# A minibinder against the copper chaperone PCu(A)C

The target is the copper chaperone PCu(A)C from Streptomyces goshikiensis, or possibly one domain of it. The site is a set of β-strands and their flanking loops, offering aromatic rings, methionines and free backbone groups to a 74-residue minibinder.

Target sequence: MTQRPQSPAPAAGDVARWAPPPALAGWTVSGAAGSPPRIAAGNGRVFLPYGNSRDTAAFFEVTNIGGGEDRLTKVTSPSDSVGRTMLSRHESSGRGADTMRMTESVRVPAGATLAMSPFDVSVMTRMNSRWRAGEVVPFVLHFRHSAPVEVLAVVVRPGS

Starting binder: MSKKYSIKSEKGPNFEFESADELLDFAAIRGLITEEEHKELKEASKDPDVDIVKTVKVIDLDGKKYKVEITIIN

The two are predicted to dock like this:
């Protein structure tokens, strides 16, 4: 029996937990080169589809503790149980009602946390083979300027 | 005739949809309603003469409860 090497070391998800630098009034910042993003991600959840549906959504928290902006560009999974993913987000129309639409990427500003939710950024996907509530399903978040980050999602029941 | 298909969260934005089916798919996929609520609303929405205004309780990803109001007016 051959034990495969573990996944690569987390590039942006290490255990460094310092606070981001405070925003300073009067800074002349032009997106200086050498201010890289630094991504940590976790707290994954994915809803268990019910009935004949296989469509669902997953949610993660993504924190950029670095000095440069990044963008979440793609979500994949090493599990065959996870279908094609797409990013969706809330869009304010300026006419009183908001909509959700698919998007190619989502900003993660320096020092910010992207907390995905049913009413804003969501990872739309499908269940290709049966999940159970409480099961853990792996996802990989891909970024424009950072290495991909593996994050586990717990399968949860809707409305629980 | 004023059609309306909306979801209003007590803490979030209002969303409008083009149909009851779009609204109900949105709600189901994003975990806003239970399987029982989905079945009930789907069946009730088939009658174009019936207006639906229903409040459901949702548990967010942090375990906090909030209310969502679903409106289906054909």
């Amino acid at each position: 029996m051959t034990q495969r090497p573990q996944s690569p070391a987390p590039a942006a998800g290490d255990v460094a937990r310092w606070a981001p630098p405070p925003a300073l009034a009067g800074w002349t910042v032009s997106g200086a080169a050498g201010s890289p993003p630094r991504i940590a991600a976790g707290n994954g959840r994915v809803f268990l589809p019910y009935g004949n549906s296989r469509d669902t959504a997953a949610f993660f928290e993504v924190t950029n503790i670095g000095g440069g902006e990044d963008r979440l560009t793609k979500v994949t999974s090493p599990s065959d149980s996870v279908g094609r993913t797409m990013l969706s987000r809330h869009e304010s129309s300026g006419r009183g009602a908001d909509t959700m639409r698919m998007t190619e990427s989502v900003r993660v500003p320096a020092g910010a946390t992207l907390a995905m939710s049913p009413f804003d950024v969501s990872v739309m996907t499908r269940m290709n083979s049966r999940w159970r509530a409480g099961e853990v399903v792996p996802f990989v978040l891909h970024f424009r300027h950072s290495a991909p980050v593996e994050v586990l999602a717990v399968v949860v029941r809707p409305g629980s | 005739m004023s059609k309306k298909y909306s979801i209003k969260s007590e803490k979030g934005p209002n969303f409008e949809f083009e149909s009851a089916d779009e609204l109900l798919d949105f709600a189901a996929i994003r975990g806003l309603i239970t399987e029982e609520e989905h079945k009930e609303l789907k069946e009730a929405s088939k009658d174009p003469d019936v207006d639906i205004v229903k409040t459901v309780k949702v548990i967010d990803l942090d375990g906090k409860k909030y209310k969502v109001e679903i409106t289906i007016i054909n």

The binder's first helix lies on the target's strands, with Ile29 making a backbone hydrogen bond to target Ala57. Both binder helices meet target Tyr50, while several strand and loop residues gather around target Phe119. All structures and effects on binding here are computed, not measured.

## The helices

The first trial puts glutamine in place of binder Glu35, which rests against target Tyr50 and hydrogen-bonds to the backbone of target Gly51. Following this swap, the target is predicted to be bound far worse than by the starting design. Glutamine keeps both contacts and binder Leu61 gains target Phe47, but the backbone bond to target Ala57 goes. Since the shape hardly changes, the missing charge may be responsible.

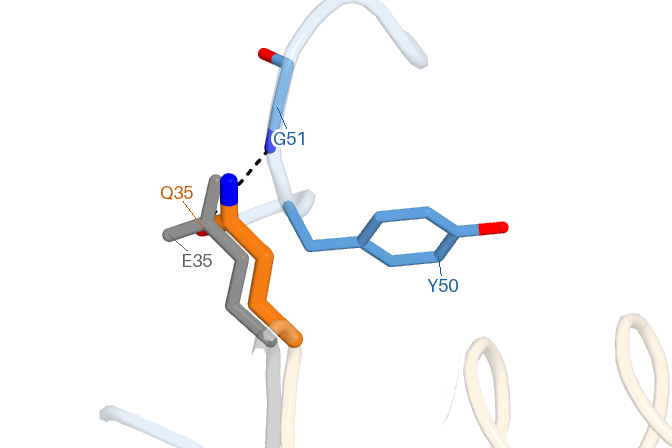
Glutamine (orange) in place of binder Glu35 (gray), with target Tyr50 and Gly51 in blue. The close-ups each come from a single predicted structure, whose polar contacts are dashed; a bond that most other predictions lack is treated as absent in the text.

Next comes leucine in place of the same Glu35. In this variant, the modelled association is much weaker than in the running best, still the starting design. No reliable pose emerges, so a hydrophobic neighbour for target Tyr50 seems insufficient.

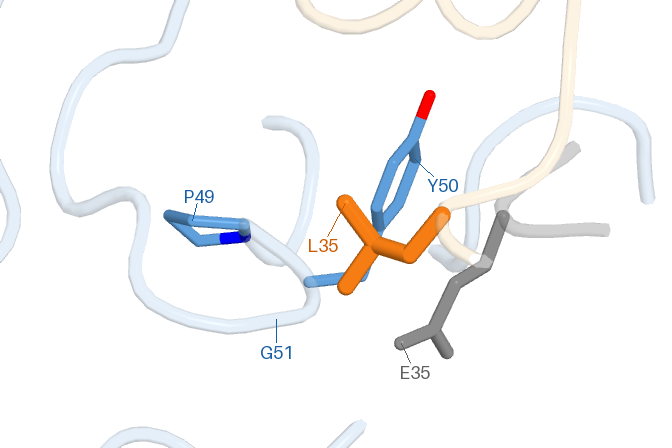
Leucine in place of Glu35, laid onto the earlier pose, with target Pro49, Tyr50 and Gly51.

Methionine in place of binder Phe26 removes a ring that lies against target Met100. Next to the running best, this variant is predicted to bind worse. The binder sits differently, with Met26 against target Pro49 and Tyr50, suggesting that the ring helps set its orientation.

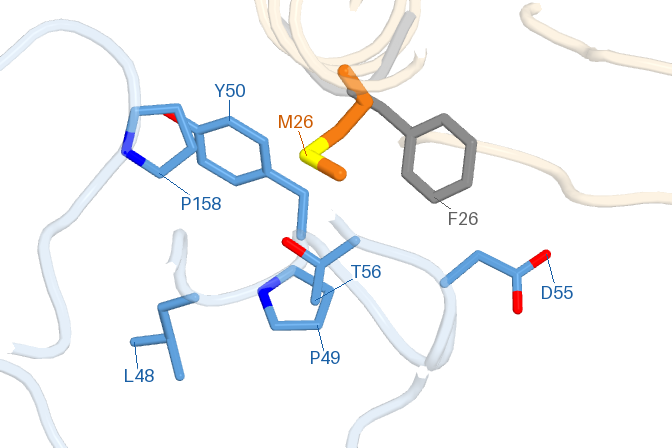
Methionine in place of Phe26, the old binder laid onto the new pose, near target Pro49 and Tyr50.

Binder Arg30 hydrogen-bonds to target Ser88 and leans on target Pro118 and Met124. Tyrosine in place of Arg30 is computed to be very unfavorable for binding. The binder's placement becomes uncertain; perhaps a rigid ring cannot follow arginine's path.

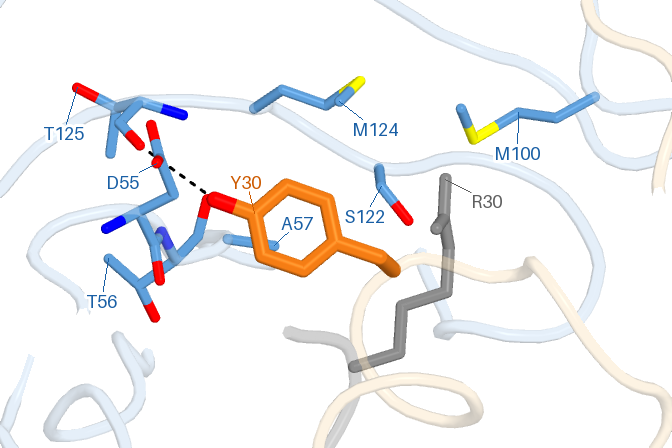
Tyrosine in place of Arg30, with target residues including Met100, Ser122 and Met124.

Asparagine in place of Arg30 offers those same partners a short polar group. Its predicted effect is also strongly unfavorable, with no dependable pose. Together, the two swaps suggest a need for arginine's reach, its charge or both.

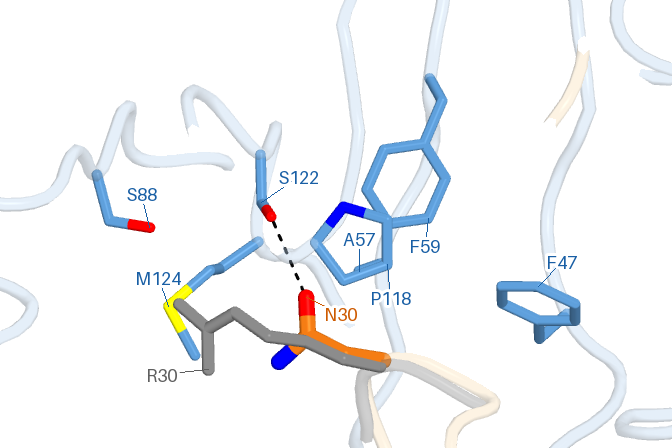
Asparagine in place of Arg30, with target residues including Ser88, Pro118 and Met124.

## The sheet near target Phe119

Glutamate in place of binder Val68 changes a fourth-strand residue that only grazes target Phe119. After this swap, the target is expected to be bound far worse than by the running best. No clear arrangement is found, possibly because the charge disturbs hydrophobic packing along the sheet.

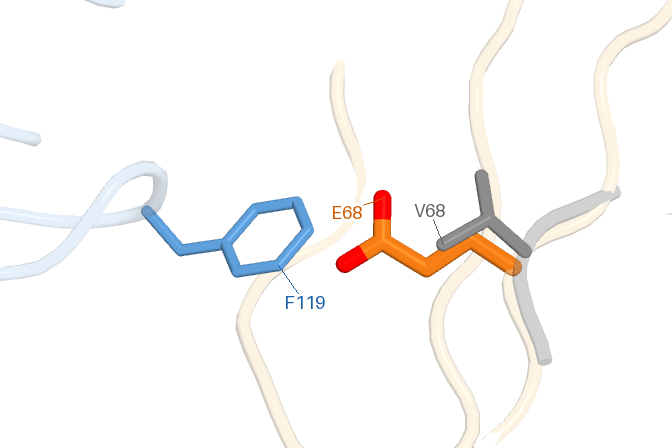
Glutamate in place of Val68, laid onto the earlier pose, with target Phe119.

Threonine in place of binder Ile7 alters a first-strand residue with no lasting target contact. The predicted hold on the target is much weaker than in the running best. Threonine makes no steady contact either, yet the binder shifts and loses its backbone bond to target Ala57. Isoleucine may support the fold that positions the helix.

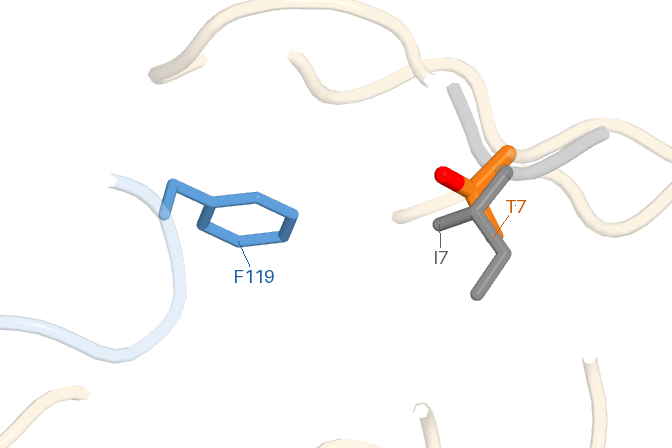
Threonine in place of Ile7, with target Phe119.

## The flanks at target Tyr50 and Ala97

Tryptophan in place of binder Glu35 brings a large ring to the contact with target Tyr50 and Gly51. Compared with the running best, it binds far worse in the prediction. The ring spreads over target Leu48, Pro49, Tyr50, Arg157 and Pro158, but the bond to target Ala57 is again lost. Extra packing apparently cannot replace the carboxylate.

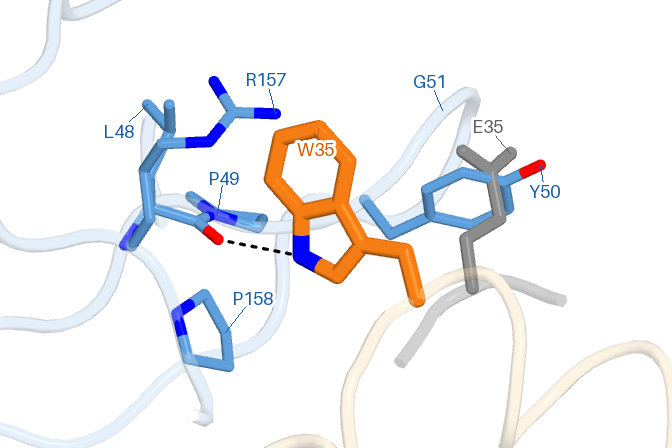
Tryptophan in place of Glu35, with target Leu48 through Gly51, Arg157 and Pro158.

Binder Ala28 also sits against target Tyr50. Arginine in place of Ala28 is predicted to be highly unfavorable. No convincing complex forms, plausibly because there is room only for a small side chain.

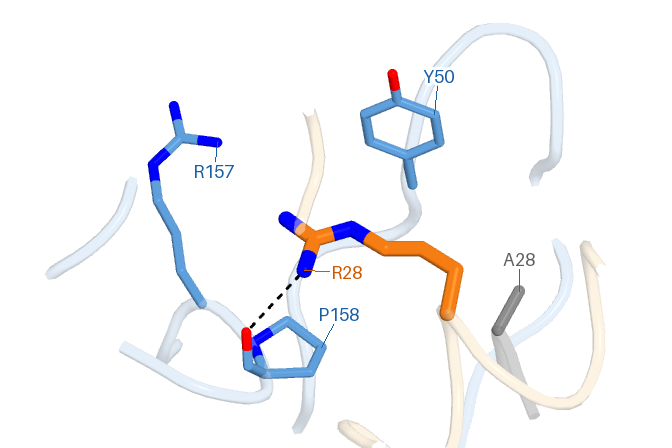
Arginine in place of Ala28, with target Tyr50, Arg157 and Pro158.

Aspartate in place of binder Glu16 shortens a second-strand residue touching target Ala97. The computed effect is a large loss, and the pose is uncertain. The charge is unchanged, so shorter reach or aspartate's poor fit to β-strands may be the cause.

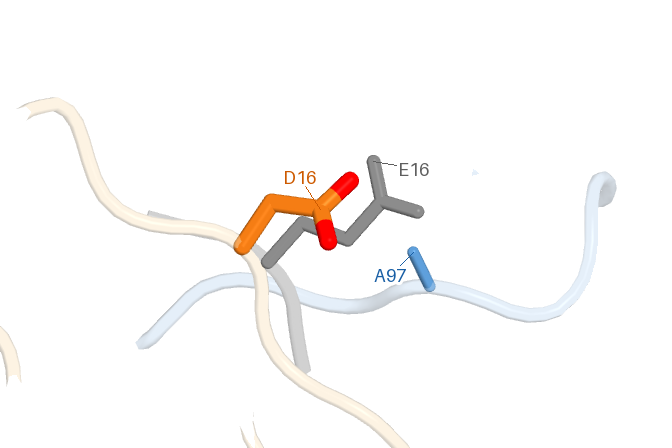
Aspartate in place of Glu16, with target Ala97.

Binder His38 lies against target Tyr50. With glutamine in place of His38, the target is predicted to be bound much less well than by the running best. There is no trustworthy pose to inspect, but contact between the two rings may matter.

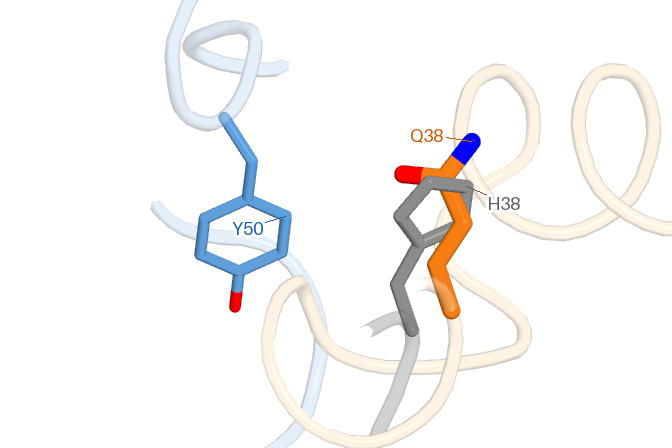
Glutamine in place of His38, with target Tyr50.

## The first strand and second helix

Alanine in place of binder Ser6 changes a residue without consistent target contact. The modelled interaction is stronger than in the running best, and Ala6 is carried forward. Alanine also stays off the target. Elsewhere, binder Asp60 and Leu61 gain backbone hydrogen bonds to target Arg45 and Asn43 respectively, Leu61 meets target Phe60, and binder Glu35 loses its bond to target Gly51. The benefit looks indirect, and the contacts don't show how alanine produces it.

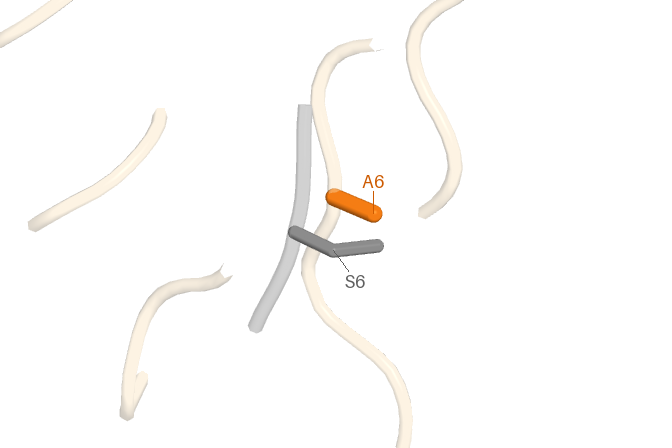
Alanine in place of Ser6, with no target residue near enough to draw.

On this background, tyrosine in place of binder Glu35 replaces a residue now touching just target Tyr50. Beside the running best, the variant is expected to bind far worse. It has no well-defined pose, consistent with a ring being a poor substitute for the acid.

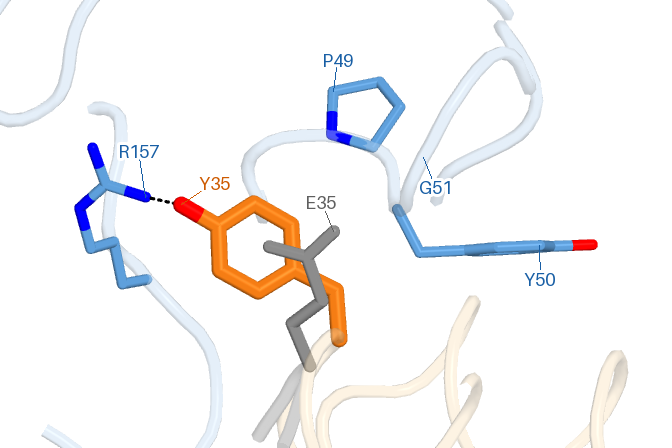
Tyrosine in place of Glu35, with target Pro49, Tyr50, Gly51 and Arg157.

## Around target Asp98 and Phe119

Binder Pro13 contacts target His90 and Asp98. Glutamine in place of Pro13 is predicted to favor binding, and joins Ala6 in the running best. Gln13 still touches Asp98 and hydrogen-bonds to the backbone of target Phe119. Binder Asn14 adds a backbone hydrogen bond to target Asp98, while binder Gly31 loses one to target Gly159. The amide, a donor that proline lacks, probably helps fasten this strand.

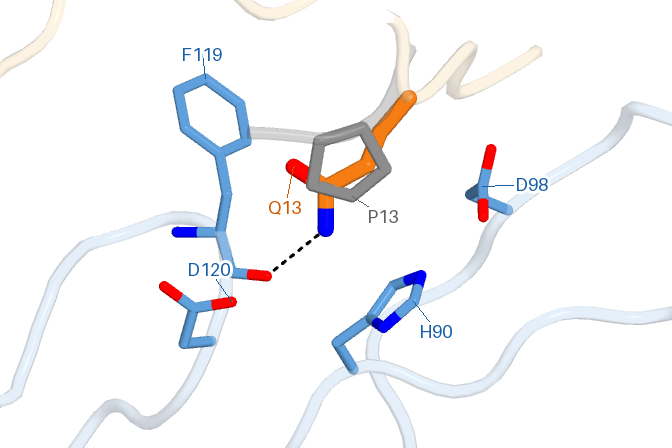
Glutamine in place of Pro13, with target His90, Asp98, Phe119 and Asp120.

Methionine in place of binder Tyr66 removes a ring resting on target Phe119. The computed effect on binding is unfavorable. Methionine keeps that contact, while binder Gln13 trades target Asp98 for a hydrogen bond to target Asp120. A flexible chain may brace this corner less well.

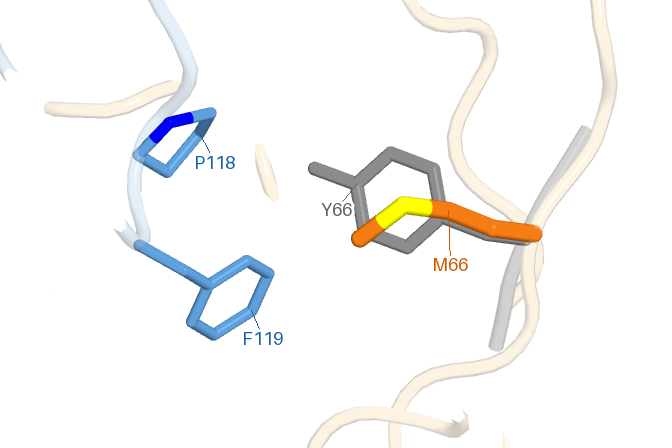
Methionine in place of Tyr66, with target Pro118 and Phe119.

## The target's flanking loops

Valine in place of binder Glu35 sets a branched side chain beside target Tyr50. Following this swap, predicted binding falls far below that of the running best. Valine touches target Tyr50 and Pro158, and binder Asp25 replaces Ile33 as Tyr50's hydrogen-bond partner. The bond to target Gly159 returns, but binder Gln13 leaves target Asp98. Every replacement at position 35 removes a negative charge, which may complement nearby target Arg157.

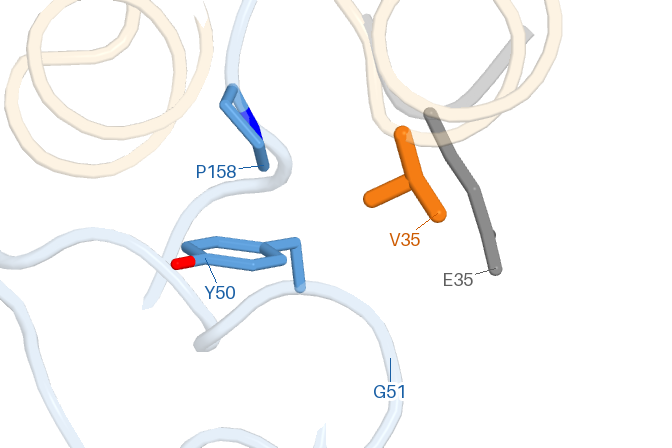
Valine in place of Glu35, with target Tyr50, Gly51 and Pro158.

Histidine in place of binder Glu16 revisits the residue that began against target Ala97. The modelled association is about as strong as in the running best, which keeps glutamate. Histidine hydrogen-bonds to the backbone of target Gly96, while binder Ile59 gains a backbone bond to target Arg45 and binder Leu61 meets target Glu61. On this background the charge seems dispensable, so reach or strand preference better explains the aspartate result.

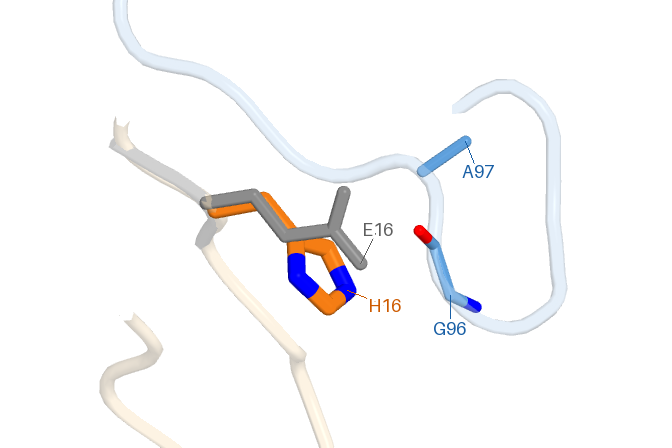
Histidine in place of Glu16, with target Gly96 and Ala97.

Leucine in place of binder Gly31 enlarges a loop residue that just brushes target Phe47 and Pro158. Against the running best, it is predicted to bind far worse. Leucine contacts both, plus target Tyr50, and the second strand's contacts rearrange: binder Gln13 and Asn14 lose their recently acquired hydrogen bonds, and binder Glu16 pairs with the backbone of target Asp98. The turn may need glycine's small size or backbone freedom.

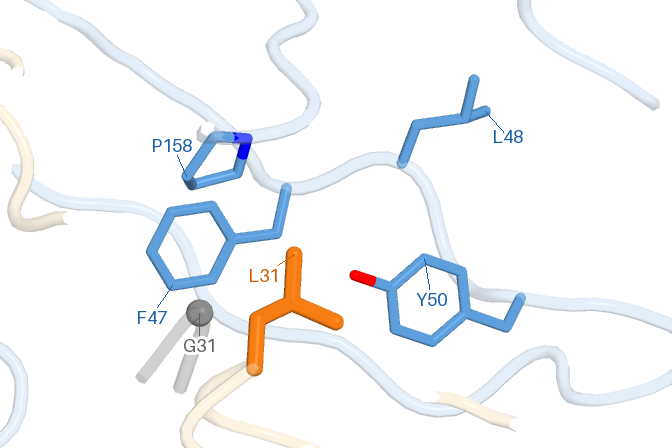
Leucine in place of Gly31, with target Phe47, Leu48, Tyr50 and Pro158.

Binder Asp60, on the third strand, bonds to target Arg45 through its backbone. Leucine in place of Asp60 is computed to be favorable, and is kept. It settles against target Ser117 and Pro118, and binder Ile59 takes over the Arg45 bond. Binder Asp62 no longer sits near the like-charged target Glu61, and binder Tyr66 leaves target Phe119. Added packing and reduced repulsion may both contribute.

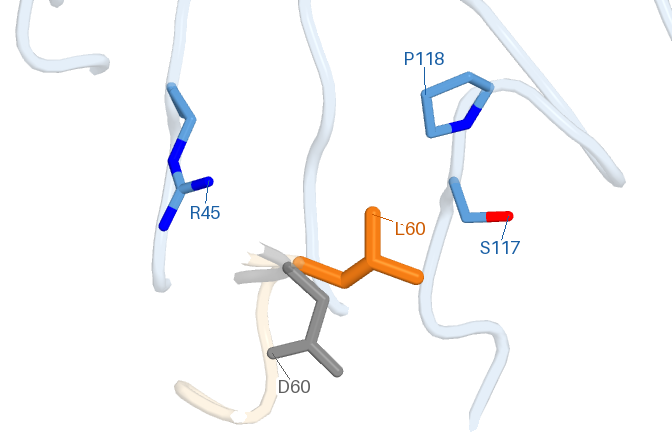
Leucine in place of Asp60, with target Arg45, Ser117 and Pro118.

## The whole interface

The best design carries Ala6, Gln13 and Leu60, and is predicted to bind far better than the start, with a confidently modelled interface.

Final binder: MSKKYAIKSEKGQNFEFESADELLDFAAIRGLITEEEHKELKEASKDPDVDIVKTVKVILLDGKKYKVEITIIN

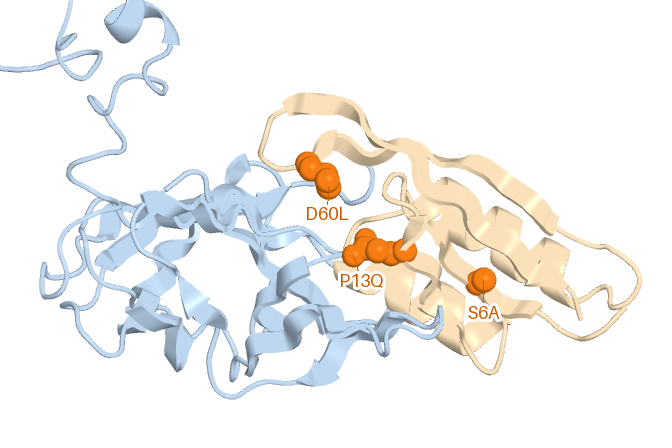
The final complex, target pale blue and binder pale orange, with the changed side chains as orange spheres.

The predictions favor a binder held by backbone hydrogen bonds: Asn14 to target Asp98, Ile29 to target Ala57, Gly31 to target Gly159, Ile59 to target Arg45 and Leu61 to target Asn43. Hydrophobic side chains fill in around them, with binder Phe15 and Phe26 on target Met100, binder Leu32 and Leu60 on target Pro118, and binder Phe15, Leu32 and Val68 on target Phe119.

Around target Tyr50, they favor a small binder residue at 28, glutamate at 35 and histidine at 38. Elsewhere on the binder they prefer glutamine to proline at 13, glutamate or histidine to aspartate at 16, arginine at 30 and tyrosine at 66, with alanine at 6 and isoleucine at 7 behind the interface. They argue against removing the acid at 35, putting one at 68, or adding bulk at 28 or 31, even when a larger side chain touches more of the target.